# Editing a nanobody against a Salipiger marinus DUF6950 protein

The target is a DUF6950 domain-containing protein from Salipiger marinus, possibly one domain of it: MSPAEVLRVADVIFSAPPPRGWLDCALAVDQVLRALTGRSALGDLAGAYATPAQARRLIRRGGGAVLFRAGVMRAGMVPCGPVPGAVGFTPEGRWGFAVAICAGPGVWLVPVHRGFAVRPDMDSCWRFAEWA

The starting nanobody is: QVQLQESGGGLVQAGGSLRLSCAGSGRLSSFLAVAWFRQAPGKEREFVSSILIFNDFAVYRDSVKGRFTIARDNAANAVYLQMNSLKPEDTAVYYCAAMEGGYDWDYWGQGTQVTVSS

The two are predicted to dock like this:
Amino acid sequence: MSPAEVLRVADVIFSAPPPRGWLDCALAVDQVLRALTGRSALGDLAGAYATPAQARRLIRRGGGAVLFRAGVMRAGMVPCGPVPGAVGFTPEGRWGFAVAICAGPGVWLVPVHRGFAVRPDMDSCWRFAEWA
Amino acid sequence: QVQLQESGGGLVQAGGSLRLSCAGSGRLSSFLAVAWFRQAPGKEREFVSSILIFNDFAVYRDSVKGRFTIARDNAANAVYLQMNSLKPEDTAVYYCAAMEGGYDWDYWGQGTQVTVSS
Repeated sequence: MSPAEVLRVADVIFSAPPPRGWLDCALAVDQVLRALTGRSALGDLAGAYATPAQARRLIRRGGGAVLFRAGVMRAGMVPCGPVPGAVGFTPEGRWGFAVAICAGPGVWLVPVHRGFAVRPDMDSCWRFAEWA
Repeated sequence: QVQLQESGGGLVQAGGSLRLSCAGSGRLSSFLAVAWFRQAPGKEREFVSSILIFNDFAVYRDSVKGRFTIARDNAANAVYLQMNSLKPEDTAVYYCAAMEGGYDWDYWGQGTQVTVSS
């Protein structure tokens, strides 16, 4: 997939009203990933919470980094460099972490309210092997 | 509950064309995306193409780029997959799926068989 494809999909999805009425950055990134690849990294974890309070409890109990790594490994993703369609994690952000989707080296799209911000890098990076 | 139904499958010689149709019992315009998947015997289901409903932007797996075209007809409440230059490796059951905004592909059709003879 190309940088342009990722940007076009992310622009539509991150600009849409949040489906839960609140910004769930993990769900937003997962929606982009599903539209690009047909596959989900969140799987059943996305159904384990519906409110910000429930999400905070899940993160406090499991830790954001641990939950992210468990999710990508359960989905069968592999570690990679910053290539289009990769998903990334960093232990900074609103919830004590952020997730993003990569459009290309140096261009990580982080969901914000009705849009995205760009970061130059993330602490870890994962993709589905068949899209390498 | 939305029900999806595929049609347009069949037997075709290599190099031929087919057009698949995905119709819904509810409005397809309410989804985030509609996609085509395929599954060959003994293989895992694989993504073929998706279309974003909001702006009709299309995504394709690399092996079908330039041969397949996904398109939406809002008036007909349908999504189509135009398959050109078909190859024997395109032989599979093709499934339509829709993403509503939940946690996965929320709705699936029953599938339509496509067989490409050499």

The site is mostly helical. It includes a target stretch from E5 to I13, another from A26 to T37, and nearby loop residues such as G38, L42 and A46. The nanobody's CDR2 loop meets target V9, V12, A35 and L36, its framework covers L36 through G38, and its CDR3 loop lies over R34.

Numbering is sequential along each chain and follows no antibody scheme. All structures here, and all judgments of whether an edit helps or hurts binding, are computed rather than measured.

## 1. M99E

Is my colleague right that the M99E mutant binds more poorly than the starting design? Yes, predicted binding is far weaker.

M99 in CDR3 rests against target R34 and A35, whereas the mutant has no reliable binding pose. Glutamate might seem a natural partner for arginine, but this spot probably favors nonpolar contact with alanine and the arginine's carbon chain.

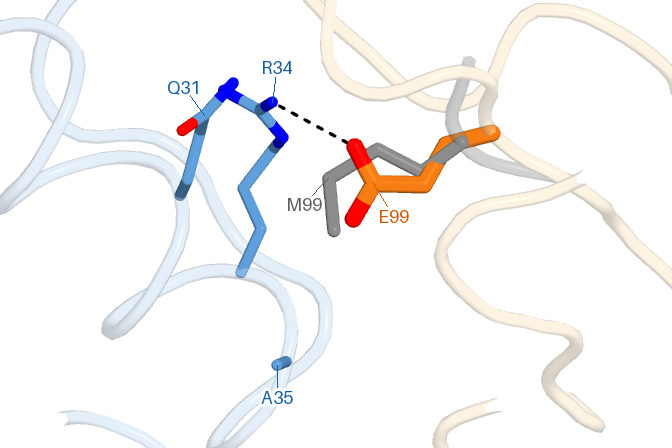
M99E is shown with target Q31, R34 and A35, with the old side chain gray, the new one orange and the target residues blue. Dashes in these pictures mark polar contacts in a single prediction; the text goes by what most predictions agree on, which may be fewer bonds.

## 2. G101R and W105Y

Tighter or looser binding after G101R and W105Y? Much looser, by prediction.

In CDR3, G101 grazes target P19, L27 and Q31, while W105 lies against R34 and G38 and hydrogen-bonds to the G38 backbone. The mutant cannot be placed with confidence. Arginine may crowd the loop, or tyrosine may fail to reproduce tryptophan's fit.

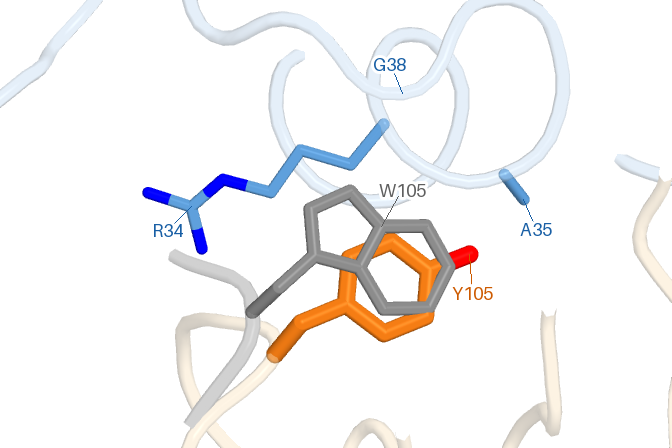
W105Y is shown with target R34, A35 and G38.

## 3. Y103R and D104F

Could you tell me whether the mutant with Y103R and D104F loses or gains affinity? It is predicted to lose a great deal.

Y103 in CDR3 hydrogen-bonds to target R20 and touches A46 and G47, and the D104 backbone bonds to target R34. No dependable pose emerges afterward. Adding a positive charge and removing a negative one may be unfavorable near these arginines.

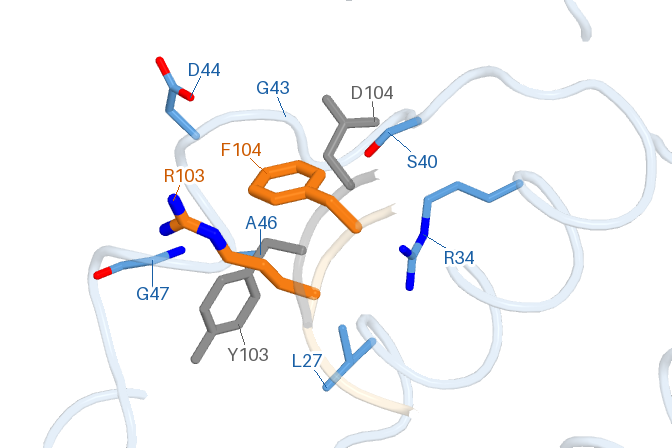
Y103R and D104F are shown with target L27, R34, A46 and G47.

## 4. F57N

Does binding survive F57N intact? No, it is expected to weaken sharply.

F57 in CDR2 covers target E5, R8 and V9, and the mutant finds no convincing placement. A small, polar asparagine probably cannot replace a broad ring lying against that helix.

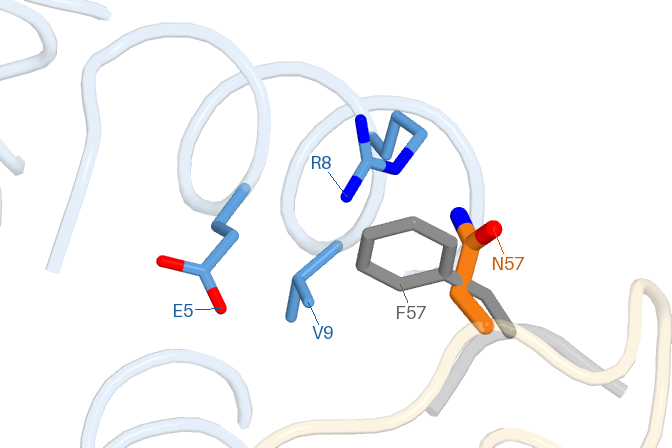
F57N is shown with target E5, R8 and V9.

## 5. G102Y and D104W

Is it true, as my colleague thinks, that G102Y with D104W weakens binding? Yes, the predicted loss is large.

Both original CDR3 residues hydrogen-bond to target R34 through their backbones, and the mutant's pose is uncertain. Backbone bonds depend on loop shape, which two bulky rings could disturb, especially when one replaces a flexible glycine.

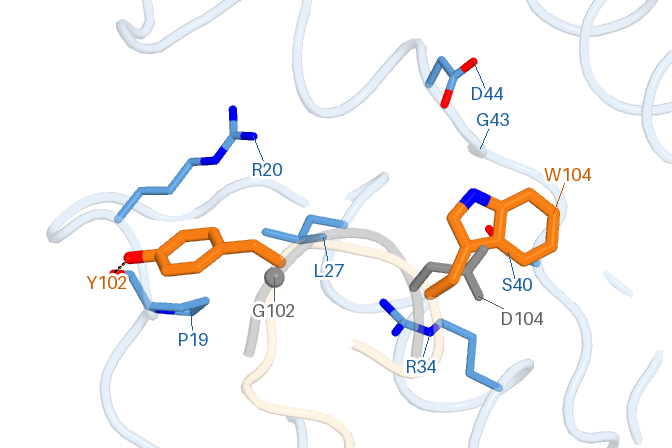
G102Y and D104W are shown with target P19, R20, R34 and S40.

## 6. A33V

Tighter or looser binding after A33V? Tighter, by prediction, so this mutant becomes the running best and V33 is carried forward.

A33 in CDR1 makes no steady target contact, but valine reaches target A35. The binder's G102 also gains a backbone hydrogen bond to target Q31. The extra methyl groups plausibly fill a small nonpolar gap.

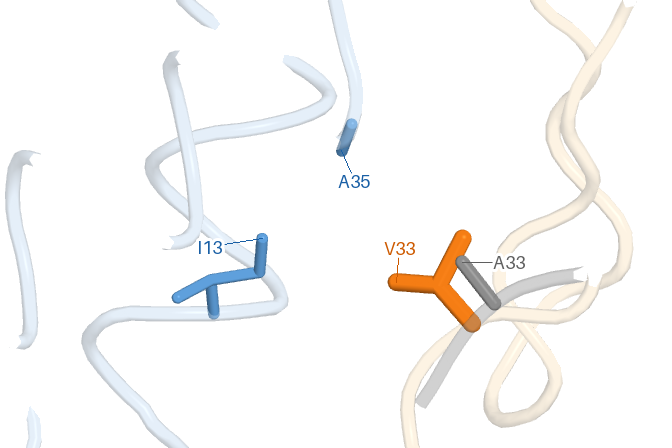
A33V is shown with target I13 and A35.

## 7. M99T and G102Q

Does the mutant with M99T and G102Q lose or gain affinity relative to the running best? It loses predicted affinity.

M99 lies against target Q31 and R34, while threonine only brushes R34. Q102 touches target P19 and R20 in place of glycine's backbone bonds to Q31 and R34, and binder D104 loses its bond to R34. New contacts, including a bond from the binder's G101 backbone to R34, apparently do not compensate.

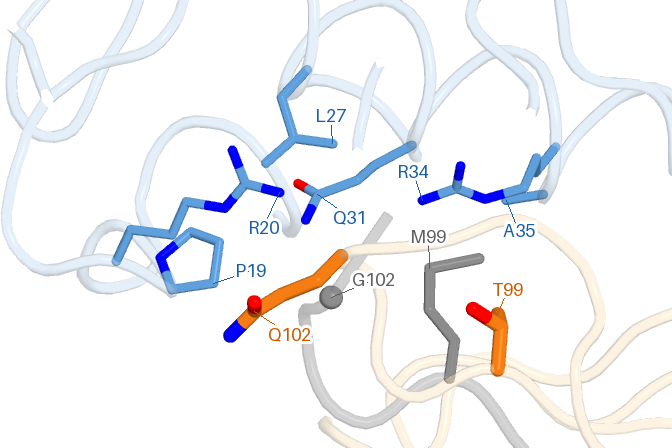
G102Q and M99T are shown with target P19, R20, Q31 and R34.

## 8. G102E and W105N

Does binding survive G102E and W105N intact? No, modelled binding is far weaker.

The nanobody adopts a different pose. The bonds from G102 to target Q31 and R34 and from W105 to target G38 disappear, and E102 and N105 merely graze target Q54 and R57, respectively. Either edit could have unseated CDR3.

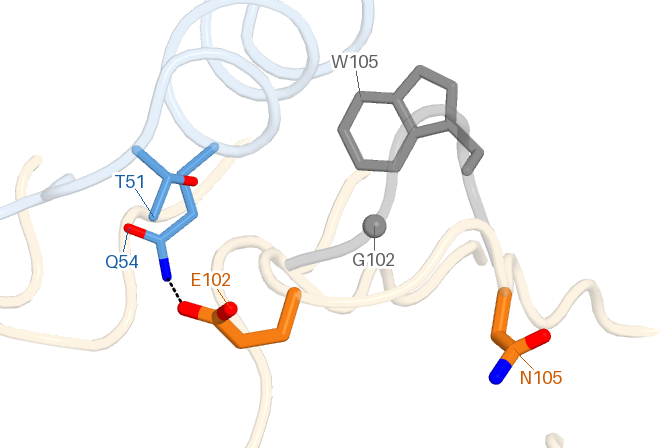
G102E and W105N are shown with target T51 and Q54, with the old binder laid onto the new pose.

## 9. V59I and W105L

My colleague thinks V59I with W105L binds more poorly than the running best; do you agree? Yes, it is predicted to bind far more poorly.

V59 in CDR2 touches target L36, and W105 rests on R34 while bonding to the G38 backbone. The mutant has no trustworthy pose. Leucine's side chain cannot donate that hydrogen bond, although the larger isoleucine may also contribute.

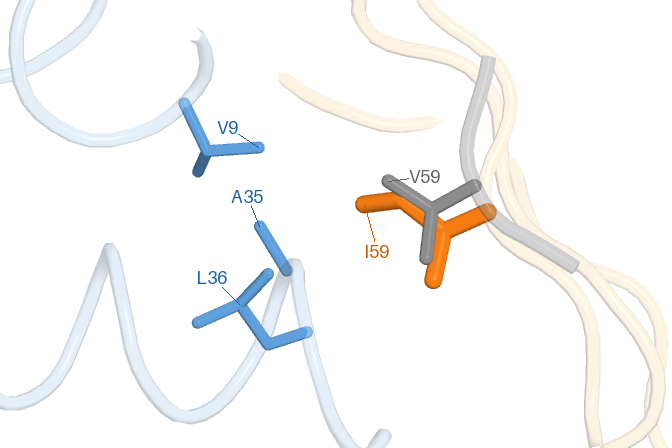
V59I is shown with target V9, A35 and L36.

## 10. G101Y

Tighter or looser binding after G101Y? Looser, according to the prediction.

In the running best, the G101 backbone bonds to target Q31. Tyrosine instead leans on target A16 and P19. Binder Y103 gains contact with target L27 and a backbone bond to R34, while D104 loses its own bond to R34. This suggests that making room for the ring shifts the loop unfavorably.

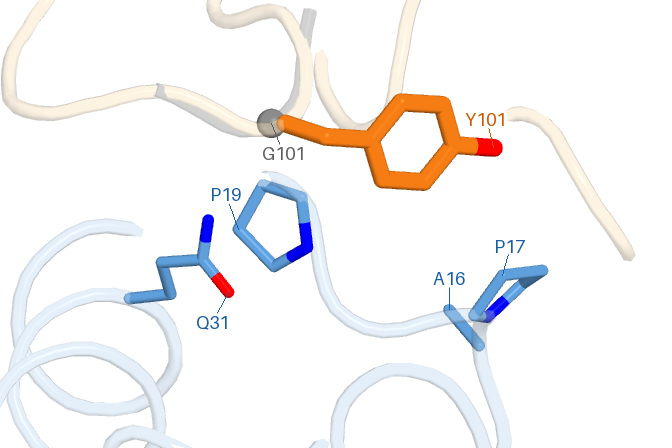
G101Y is shown with target A16, P17, P19 and Q31.

## 11. N55F

Could you say whether the N55F mutant loses or gains affinity? Its computed affinity falls steeply.

N55 in CDR2 skims target R8 and V12, and phenylalanine settles against V12. Elsewhere, binder F47 and Y103 gain packing with target W131 and R20, while G102 loses its bond to Q31. These modest changes do not explain so large a loss.

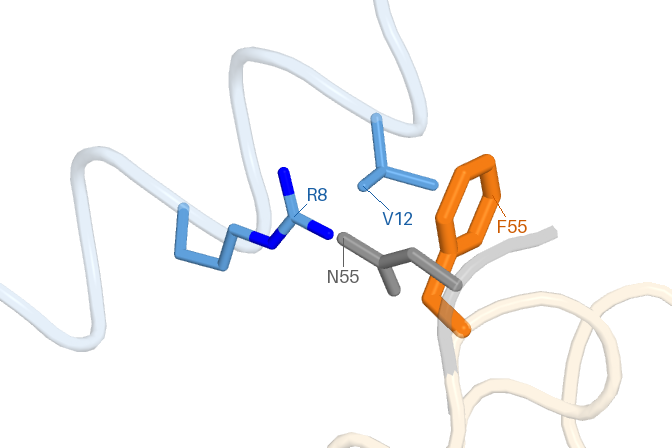
N55F is shown with target R8 and V12.

## 12. S50A and V59I

Does binding survive S50A and V59I intact? No, it is predicted to weaken greatly.

S50 in CDR2 hydrogen-bonds to the backbone of target A35, and V59 touches the neighboring L36. The mutant cannot be positioned reliably. Losing the serine hydroxyl is a plausible cause, but its effect cannot be separated from that of V59I.

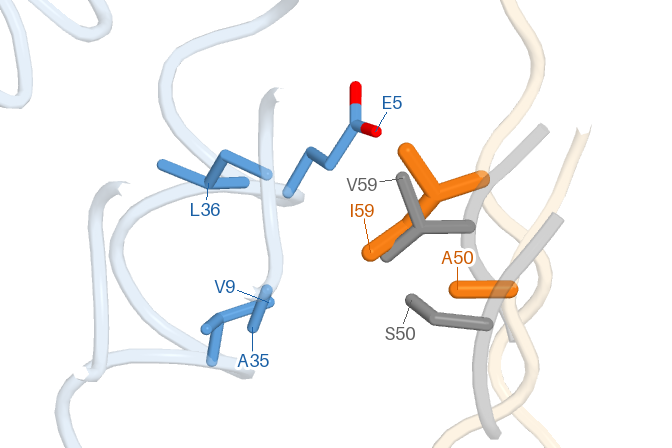
V59I and S50A are shown with target E5, V9, A35 and L36.

## 13. G102S and W105N

Is my colleague right to expect poorer binding from G102S with W105N? Yes, far poorer in the prediction.

G102 bonds to target Q31 and R34, and W105 engages R34 and G38, but no credible pose remains once both are replaced. Asparagine lacks tryptophan's broad surface, and even serine may restrict a turn that glycine allows.

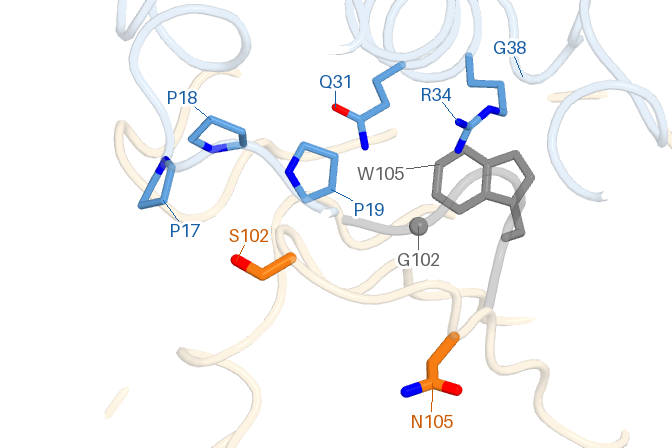
G102S and W105N are shown with target P19, Q31, R34 and G38, with the mutant laid onto the earlier design's pose.

## 14. G101L

Tighter or looser binding after G101L? Predicted binding is looser.

Glycine's backbone bond to target Q31 gives way to glancing contacts with P17, P19 and Q31. Despite new packing elsewhere on target W131 and R20, binder D104 loses its bond to R34, as it does with G101Y. A bulky side chain here seems to disturb the rest of the loop.

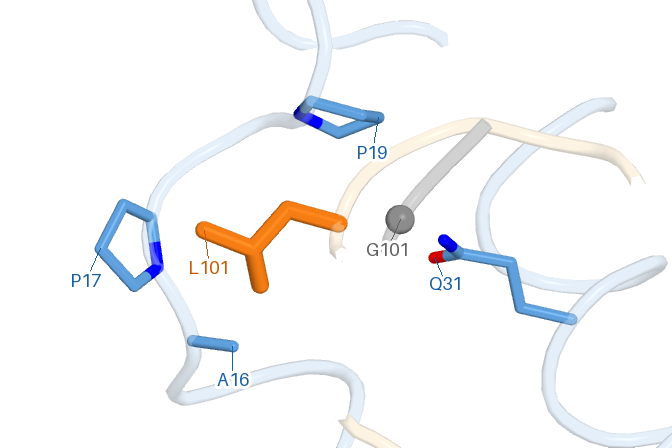
G101L is shown with target A16, P17, P19 and Q31.

## 15. Y103W and D104E

Does the mutant with Y103W and D104E lose or gain affinity? It gains greatly in predicted affinity and becomes the running best.

Y103 touches target A46 and G47, whereas tryptophan nestles among A26, L27, D30, L42, G43, L45 and A46. E104 keeps the negative charge and the backbone bond to target R34, though G102 loses its bond to Q31. The larger ring plausibly fills a mostly nonpolar pocket, but neither edit is tested alone, so the gain belongs to the pair.

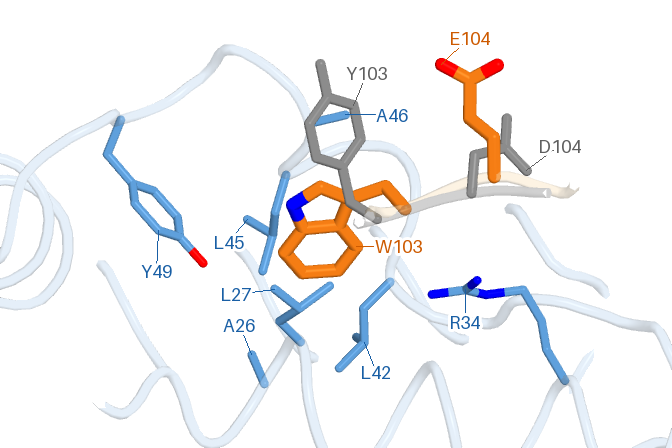
Y103W and D104E are shown with target A26, L27, R34, L42, L45 and A46.

## What this target wants from a binder

The best design carries A33V, Y103W and D104E and is predicted to bind far better than the start: QVQLQESGGGLVQAGGSLRLSCAGSGRLSSFLVVAWFRQAPGKEREFVSSILIFNDFAVYRDSVKGRFTIARDNAANAVYLQMNSLKPEDTAVYYCAAMEGGWEWDYWGQGTQVTVSS

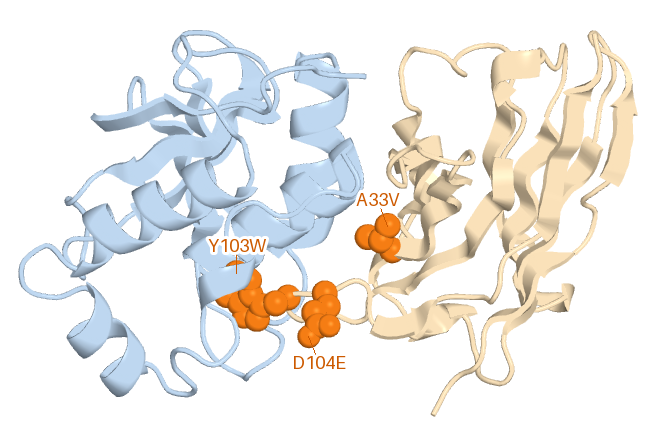
The final complex is shown with the target pale blue, the binder pale orange and the side chains that differ from the start as orange spheres.

The predictions favor nonpolar cover for the target's helices. Binder L52, F54 and F57 lie over target V9 and V12, V33 meets A35, and F37, F47 and V59 cover L36 through G38. Polar links accompany them, from the S50 hydroxyl to the target's A35 backbone and from K65 to target E5 as a salt bridge.

In CDR3, they favor methionine at 99 and glycines at 101 and 102 against target Q31 and R34. They also favor tryptophan at 103, among target L27, L42 and L45, paired with glutamate at 104, and tryptophan at 105 bonded to target G38.

They disfavor glutamate at binder position 99, asparagine at 57, phenylalanine at 55 and bulk at 101. Every mutant that replaces S50, V59, G102 or W105 also fares worse, although those edits come only in pairs and their individual costs remain uncertain.